Mutating a helical minibinder against a lipoyl-binding domain

A tryptophan, its broad indole ring carried on a short helix, is the most distinctive residue of the target site. The target is a lipoyl-binding domain-containing protein from Hyphomicrobiales, and the sequence shown may be just one domain of it. Every outcome here is a prediction drawn from a modeled complex of target and binder, so neither structures nor outcomes are measured.

Target sequence: MMDVKVPDNLWATATLPEGVLERWLVPDGATIGAGDPVAAIRLEEALHEVIAPAPGRLAIAAAEGAVMEPGTLLARLDPERTGSA

The starting design is a 94-residue helical minibinder that the model cannot place on the target with confidence. Each trial mutates the parent, meaning the best binder so far, and is compared with it.

Starting binder sequence: SEERRIFRRVLRFLARIYPSLRRYVEYLLENPDEEEDGEESVPGLIRQLLRLYVEIYRYYRMVRRGEDVREARRRIRELRRRIFELLERILRKA

Co-folded model of the target and the binder:
């Protein structure tokens, strides 16, 4: 089980310390692949996608509309759920 | 208070994003009301930055509530510019 967190690098050009989780791009419990976009975060005037770091089953932890800061927990990912494929 | 909550949030953000500011953030968290830091010192500049963040949060709240949205957005653009310029100055000195 690994954490999927808001990456710090979204703030490379932003001044505001927080954004908003605009929407999830996959449903809770979805099986996803590494590199799949899973969430969209609005930071100031831009929309940023959070990318899955590994394949696995996604357990959503943050609600749409929630405030996002660097390192906010978005979801947990169970990579072992894809080992049978 | 709300201002103190904003100060802590922004300070933690600065320390996370800009490692060179961590020691100054720790100092400021321990000395929230210190007035003897020079205006051009790194702690003094960060205190000025924190006040800009208090202002910009007030305008973002106005936008969320639909209050004077056109004017609030204008003020936000001005404050973003001032925040970025001051932050660059702080990072050069740190």

What happens when p.Arg16Met in the binder's first helix is paired with p.Ile83Val in its fourth? The variant is less likely to bind, by the model. One mutation removes a positive charge and the other shortens a nonpolar side chain, but with neither complex reliably placed, contacts cannot explain the decline. The starting design remains the parent.

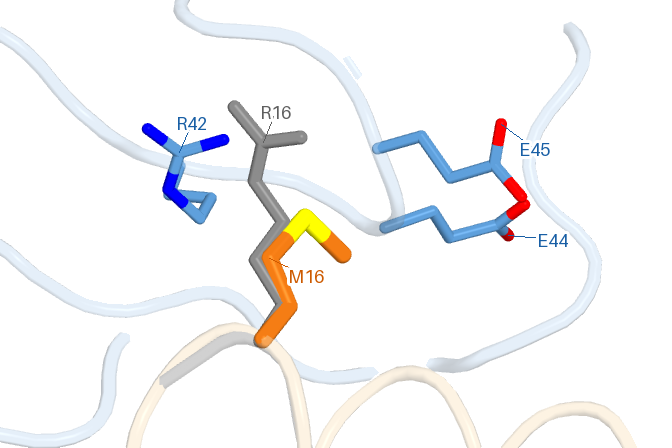
The p.Arg16Met site near target Arg42, Glu44 and Glu45, with the old binder overlaid on the new pose, the old side chain gray, the new one orange and target residues blue. In every panel, a dashed line is a polar contact in that particular model; the text goes by what most predictions agree on, which may be fewer bonds.

How does the binder fare with p.Ile17Arg in the first helix and p.Phe84Thr in the fourth? It underperforms in silico. Both mutations replace hydrophobic side chains with polar ones, and the binder's position stays uncertain, so neither can be singled out. Both are dropped.

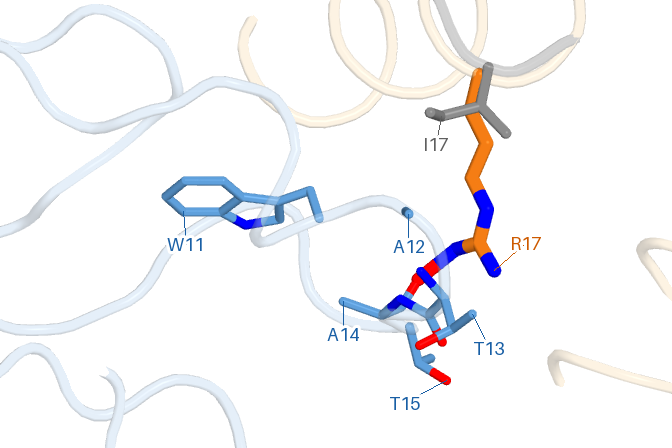
The p.Ile17Arg site beside target Trp11 through Thr15, with the old binder overlaid on the new pose.

What if that isoleucine is simply trimmed, by p.Ile17Ala? The mutation is computed to be unfavorable and is set aside. There is still no dependable interface to inspect, although the poorer result with a lone methyl group hints that this position benefits from nonpolar bulk.

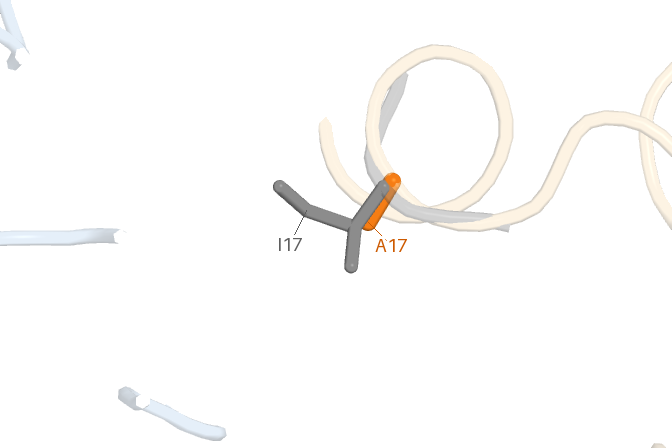
The p.Ile17Ala site, with the old binder overlaid on the new pose and no target residue near enough to draw.

What does p.Arg16Met do by itself? Alone, it also makes the binder less likely to bind, by the model, so a decline does not require the valine that accompanied it earlier. The placement remains too doubtful to supply a reason, and the parent keeps its arginine.

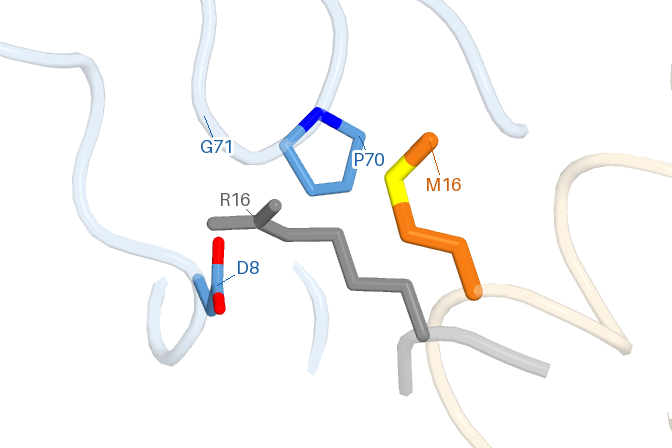
The p.Arg16Met site with target Asp8, Pro70 and Gly71.

How about p.Tyr53Met, in the binder's third helix? It performs about the same in silico. Exchanging an aromatic ring for a flexible nonpolar chain leaves the binder without a settled position, so this says little about the residue's role in a formed interface. The tyrosine stays.

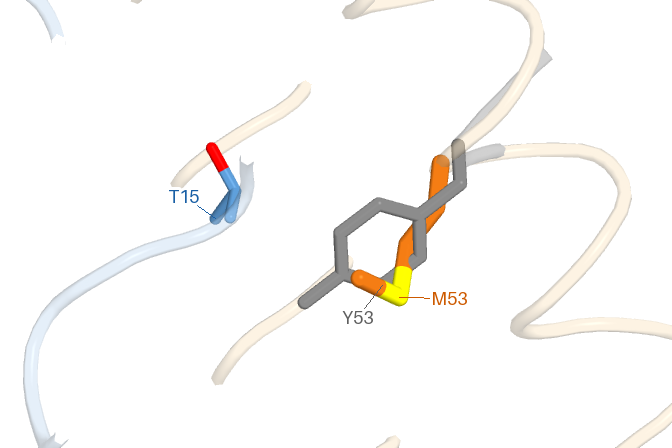
The p.Tyr53Met site near target Thr15, with the old binder overlaid on the new pose.

One turn along the same helix, what comes of p.Ile56Leu? This variant outperforms the parent in silico. The model now places the binder with confidence, and the new leucine rests against Thr15 and Leu16 in a target loop. Leucine has the same atoms as isoleucine but branches farther from the backbone, which generally suits helices and may fit this loop better. The variant becomes the parent.

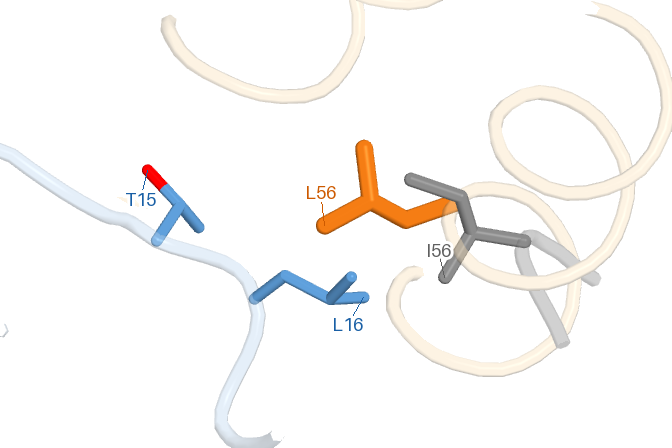
The p.Ile56Leu site with target Thr15 and Leu16.

Back in the first helix, what is the effect of p.Ile17Phe? The binder becomes far more likely to bind, by the model. The phenylalanine lies against target Asp8 and Pro70, just as the isoleucine did, while binder Arg9 gains contact with target Val67 and binder Val63 with target Glu45. Unchanged partners do not fully explain so large a gain, but a broad aromatic face plausibly covers the proline ring better and helps seat the binder. That fits the poor showing of alanine and arginine here. The mutation is carried forward.

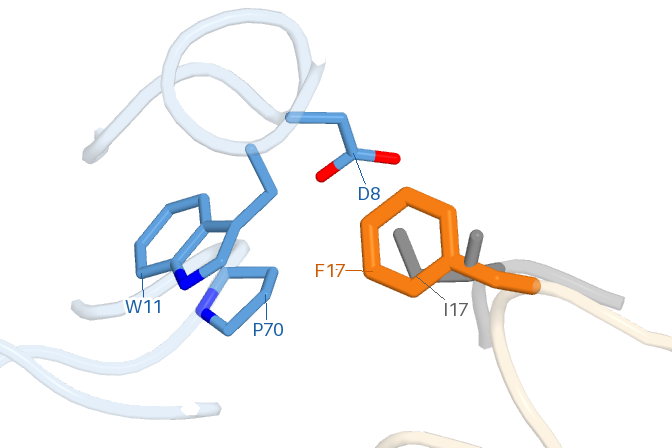
The p.Ile17Phe site with target Asp8, Trp11 and Pro70.

What follows from combining p.Tyr60Trp in the third helix with p.Arg80Tyr in the fourth? The pair is computed to be strongly unfavorable. In the parent, binder Tyr60 touches target Leu16 and Glu44 and hydrogen bonds to that glutamate. Binder Arg80 forms a salt bridge with the same Glu44, lies against and hydrogen bonds to target Thr15, and also hydrogen bonds to the backbone of target Thr13. The variant has no reliable placement. Crowding, lost charge or both could be responsible, and the parent stands.

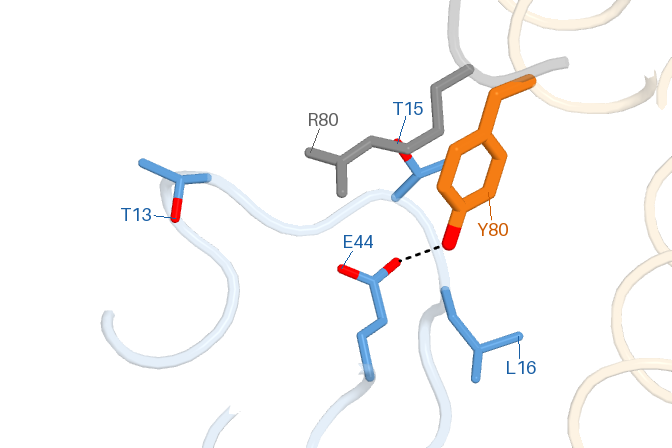
The p.Arg80Tyr site with target Thr13, Thr15, Leu16 and Glu44.

How does the third helix take p.Arg64Trp? The binder is about as likely to bind as before, by the model. The arginine only grazes target Val20, whereas the tryptophan leans on target Leu16 and hydrogen bonds to the backbone of target Glu44. Binder Arg9 also reaches target Glu69. These added contacts bring no clear predicted benefit, perhaps because position 64 lies at the rim of the interface, and the mutation is not kept.

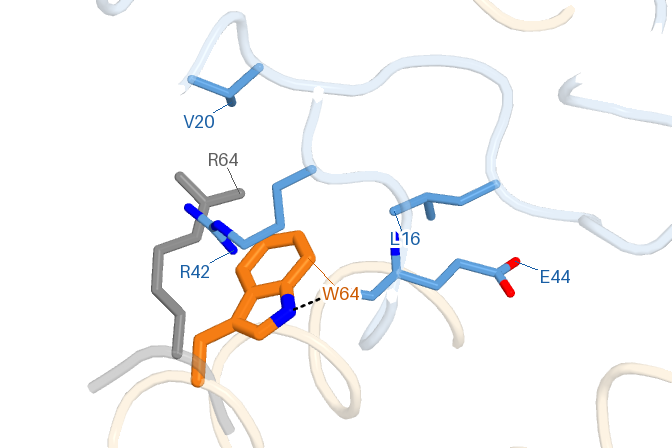
The p.Arg64Trp site with target Leu16, Val20, Arg42 and Glu44.

What about p.Arg73Met, in the fourth helix? It underperforms in silico. The arginine forms a salt bridge with target Glu45, which the uncharged methionine merely brushes. Neighbors rearrange: binder Tyr60 switches its hydrogen bond from target Glu44 to Glu45, and binder Arg80 gains a salt bridge to Glu45 but lets go of the target's Thr13 backbone. Binder Val63 loses contact with Glu45, while binder Arg9 meets target Glu69. The reshuffling apparently fails to replace the original charge pair, so Arg73 stays.

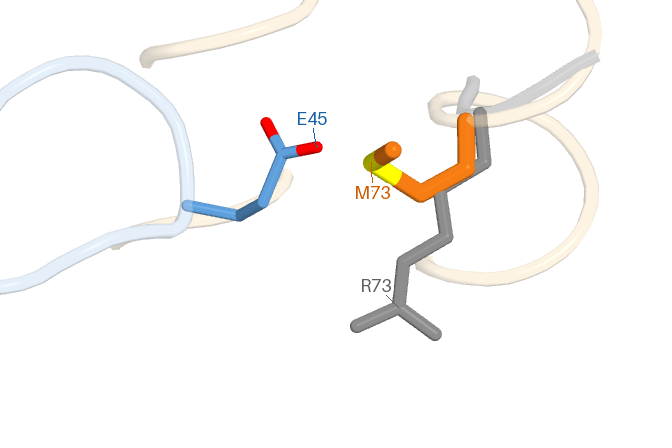
The p.Arg73Met site with target Glu45.

Two turns farther on, what does p.Arg80Trp bring? It leaves the binder far less likely to bind, by the model, and the complex can no longer be placed with confidence. Arginine is long, flexible and positive, able to reach target Thr13, Thr15 and Glu44 together. A rigid, neutral indole presumably cannot serve this polar cluster, and tyrosine may have had the same difficulty. The parent is unchanged.

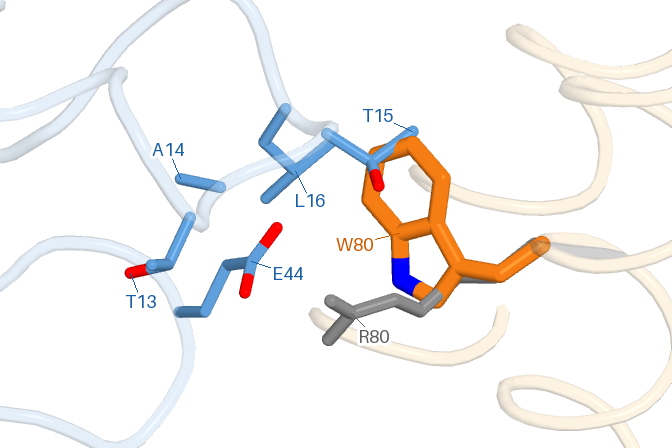
The p.Arg80Trp site with target Thr13 through Leu16 and Glu44, the variant overlaid on the parent's pose.

What results from p.Arg9Met in the first helix together with p.Arg73Tyr? The variant underperforms by a wide margin in silico. In the parent, binder Arg9 lies along target Glu18 and Val67 and forms a salt bridge with that glutamate, while binder Arg73 pairs with target Glu45. With both replaced, the placement turns uncertain. Losing positive charge at separate acidic spots is a plausible cause, though each mutation's share is unknown. Neither is retained.

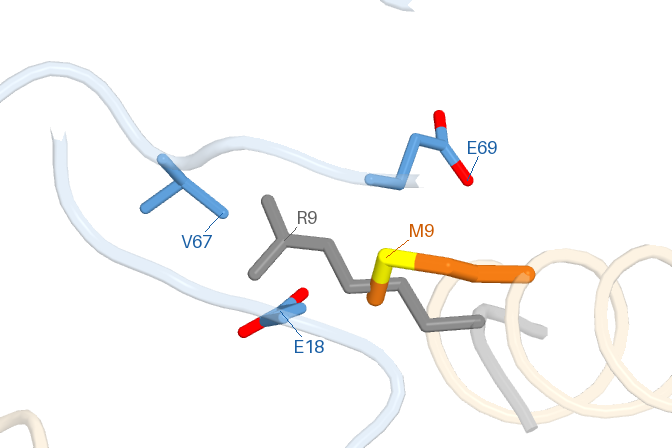
The p.Arg9Met site with target Glu18, Val67 and Glu69.

How do p.Arg16His and p.Tyr60Phe fare together? They are computed to be favorable. At binder position 16, a salt bridge with target Asp8 gives way to a hydrogen bond and close contact from the histidine, which also keeps the contact with target Pro70. Binder Phe60 still lies against target Leu16 and Glu44, without the tyrosine's hydrogen bond.

Elsewhere, binder Phe17 now reaches target Trp11. Binder Tyr53 loses a hydrogen bond to the target's Thr15 backbone, and binder Arg80 gives up its bond to target Thr13 and its close fit against Thr15. A snugger arrangement of rings may outweigh those losses, but neither mutation can be credited alone. Both enter the parent.

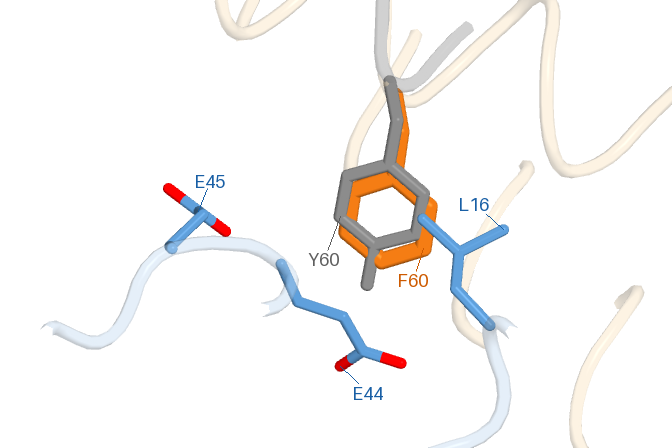
The p.Tyr60Phe site with target Leu16, Glu44 and Glu45.

Returning to the third helix, what does p.Leu56Tyr do? It makes the binder much less likely to bind, by the model. The leucine nestles against target Thr15 and Leu16, whereas with tyrosine the model finds no trustworthy arrangement. The long, rigid ring is probably too large for this spot, and the leucine stays.

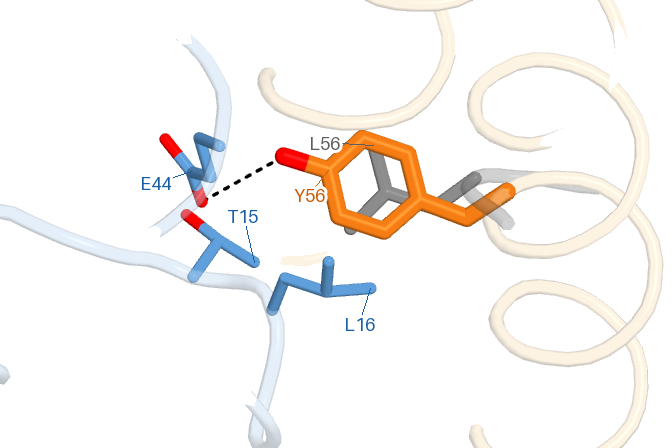
The p.Leu56Tyr site with target Thr15, Leu16 and Glu44.

And p.Leu56Gln, at the same position? It is computed to be unfavorable, though less severely. The glutamine hydrogen bonds to target Thr15 but gives up the leucine's nonpolar fit. Binder Arg80 and Phe84 settle against Thr15, while binder Tyr57 loses its hold on target Pro17 and Glu18. Taken with isoleucine and tyrosine, this suggests that position 56 needs both leucine's shape and its hydrophobicity. The mutation is dropped.

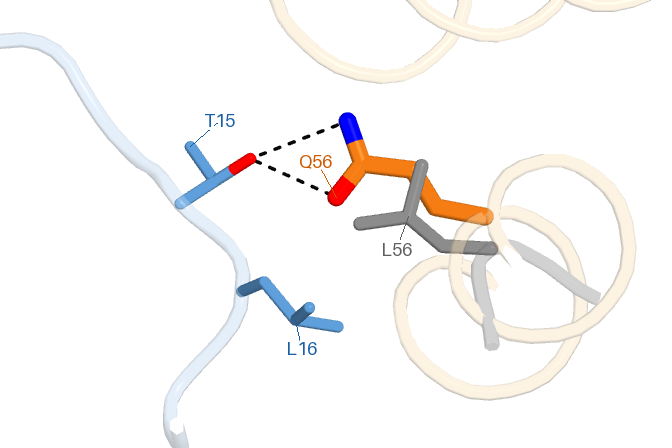
The p.Leu56Gln site with target Thr15 and Leu16.

What happens when p.Tyr53Glu accompanies p.Arg64Trp? The combination greatly underperforms in silico. In this parent, binder Tyr53 rests on target Thr15 and Pro17, and binder Arg64 sits near the like charge of target Arg42. Removing that possible repulsion might be expected to help, yet the variant has no dependable placement. Suspicion falls on the glutamate, since the tryptophan was neutral in an earlier parent, but this trial cannot separate them. Both are discarded.

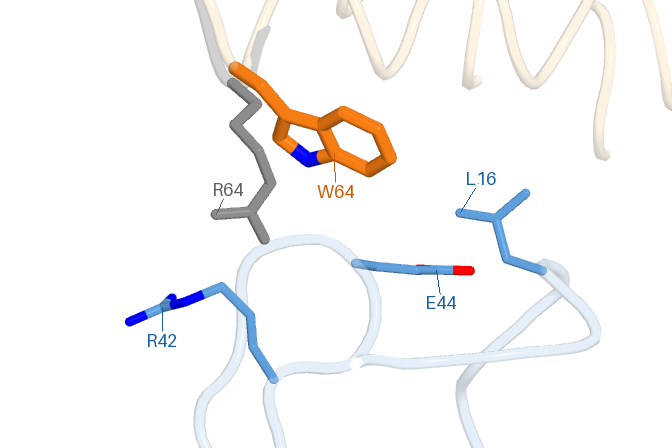
The p.Arg64Trp site with target Leu16, Arg42 and Glu44, the variant overlaid on the parent's pose.

What is the outcome of p.Phe17Ile with p.Arg80Glu? The binder is far less likely to bind, by the model, and its position becomes uncertain. One mutation removes the ring that touches target Asp8, Trp11 and Pro70. The other puts a negative charge where arginine pairs with target Glu44 and hydrogen bonds to target Thr15. Earlier trials suggest that both could hurt, and the parent holds.

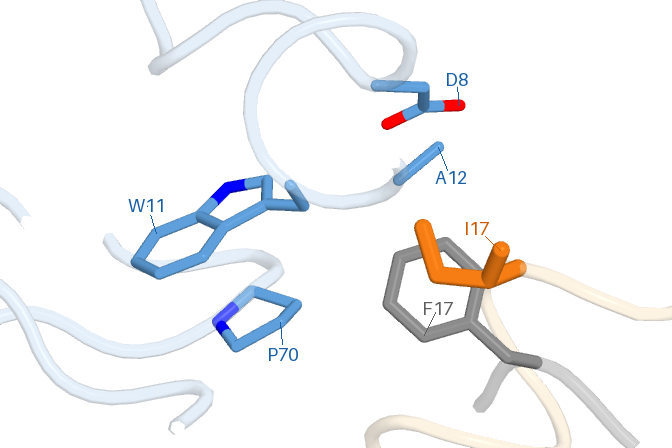
The p.Phe17Ile site with target Asp8, Trp11, Ala12 and Pro70.

What does p.Tyr53Glu do on its own? It is computed to be strongly unfavorable, and it suffices to unsettle the modeled complex without any change at position 64. The tyrosine covers target Thr15 and Pro17, whereas glutamate likely offers too little nonpolar surface and adds negative charge near an acidic site. The earlier indifference to methionine is compatible with this, since methionine is nonpolar and that parent had no settled interface. The tyrosine is kept.

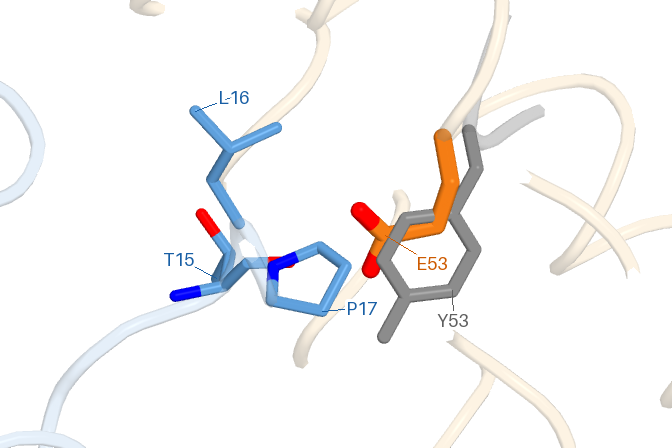
The p.Tyr53Glu site with target Thr15, Leu16 and Pro17.

The best design overall carries p.Arg16His, p.Ile17Phe, p.Ile56Leu and p.Tyr60Phe. It is far more likely to bind than the starting design, by the model, and its interface is predicted with confidence.

Final binder sequence: SEERRIFRRVLRFLAHFYPSLRRYVEYLLENPDEEEDGEESVPGLIRQLLRLYVELYRYFRMVRRGEDVREARRRIRELRRRIFELLERILRKA

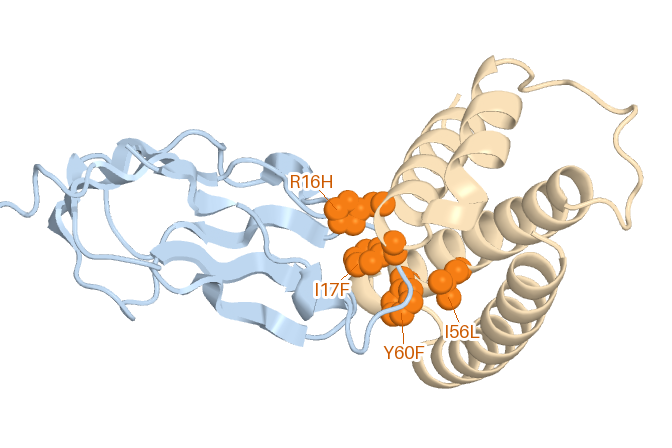
The whole final complex, with the target pale blue, the binder pale orange and side chains that differ from the start as orange spheres.

What, then, does this target want? The predictions favor a nonpolar center bordered by positive charges. Against target Asp8, Trp11 and Pro70, they favor an aromatic ring at binder position 17. Beside it, binder His16 hydrogen bonds to Asp8, and binder Phe13, never mutated, touches target Trp11, Pro17 and Pro70. Along the target loop from Thr15 to Glu18, they favor leucine at binder position 56 and tyrosine over glutamate at 53, with binder Tyr57, Phe60 and Ile83 completing the cover. His16 and Phe60 are supported only as a pair.

Around this center, the predictions favor arginine at binder position 80, facing target Thr15 and Glu44, and at 73, facing target Glu45. Binder Arg9 and Arg12 pair with target Glu18 and Glu69 respectively, though neither was tested alone. The designs predicted to do best avoid small or charged side chains at binder position 17, bulky or polar ones at 56, an acid at 53, and neutral or acidic replacements for the arginines that meet the target's glutamates.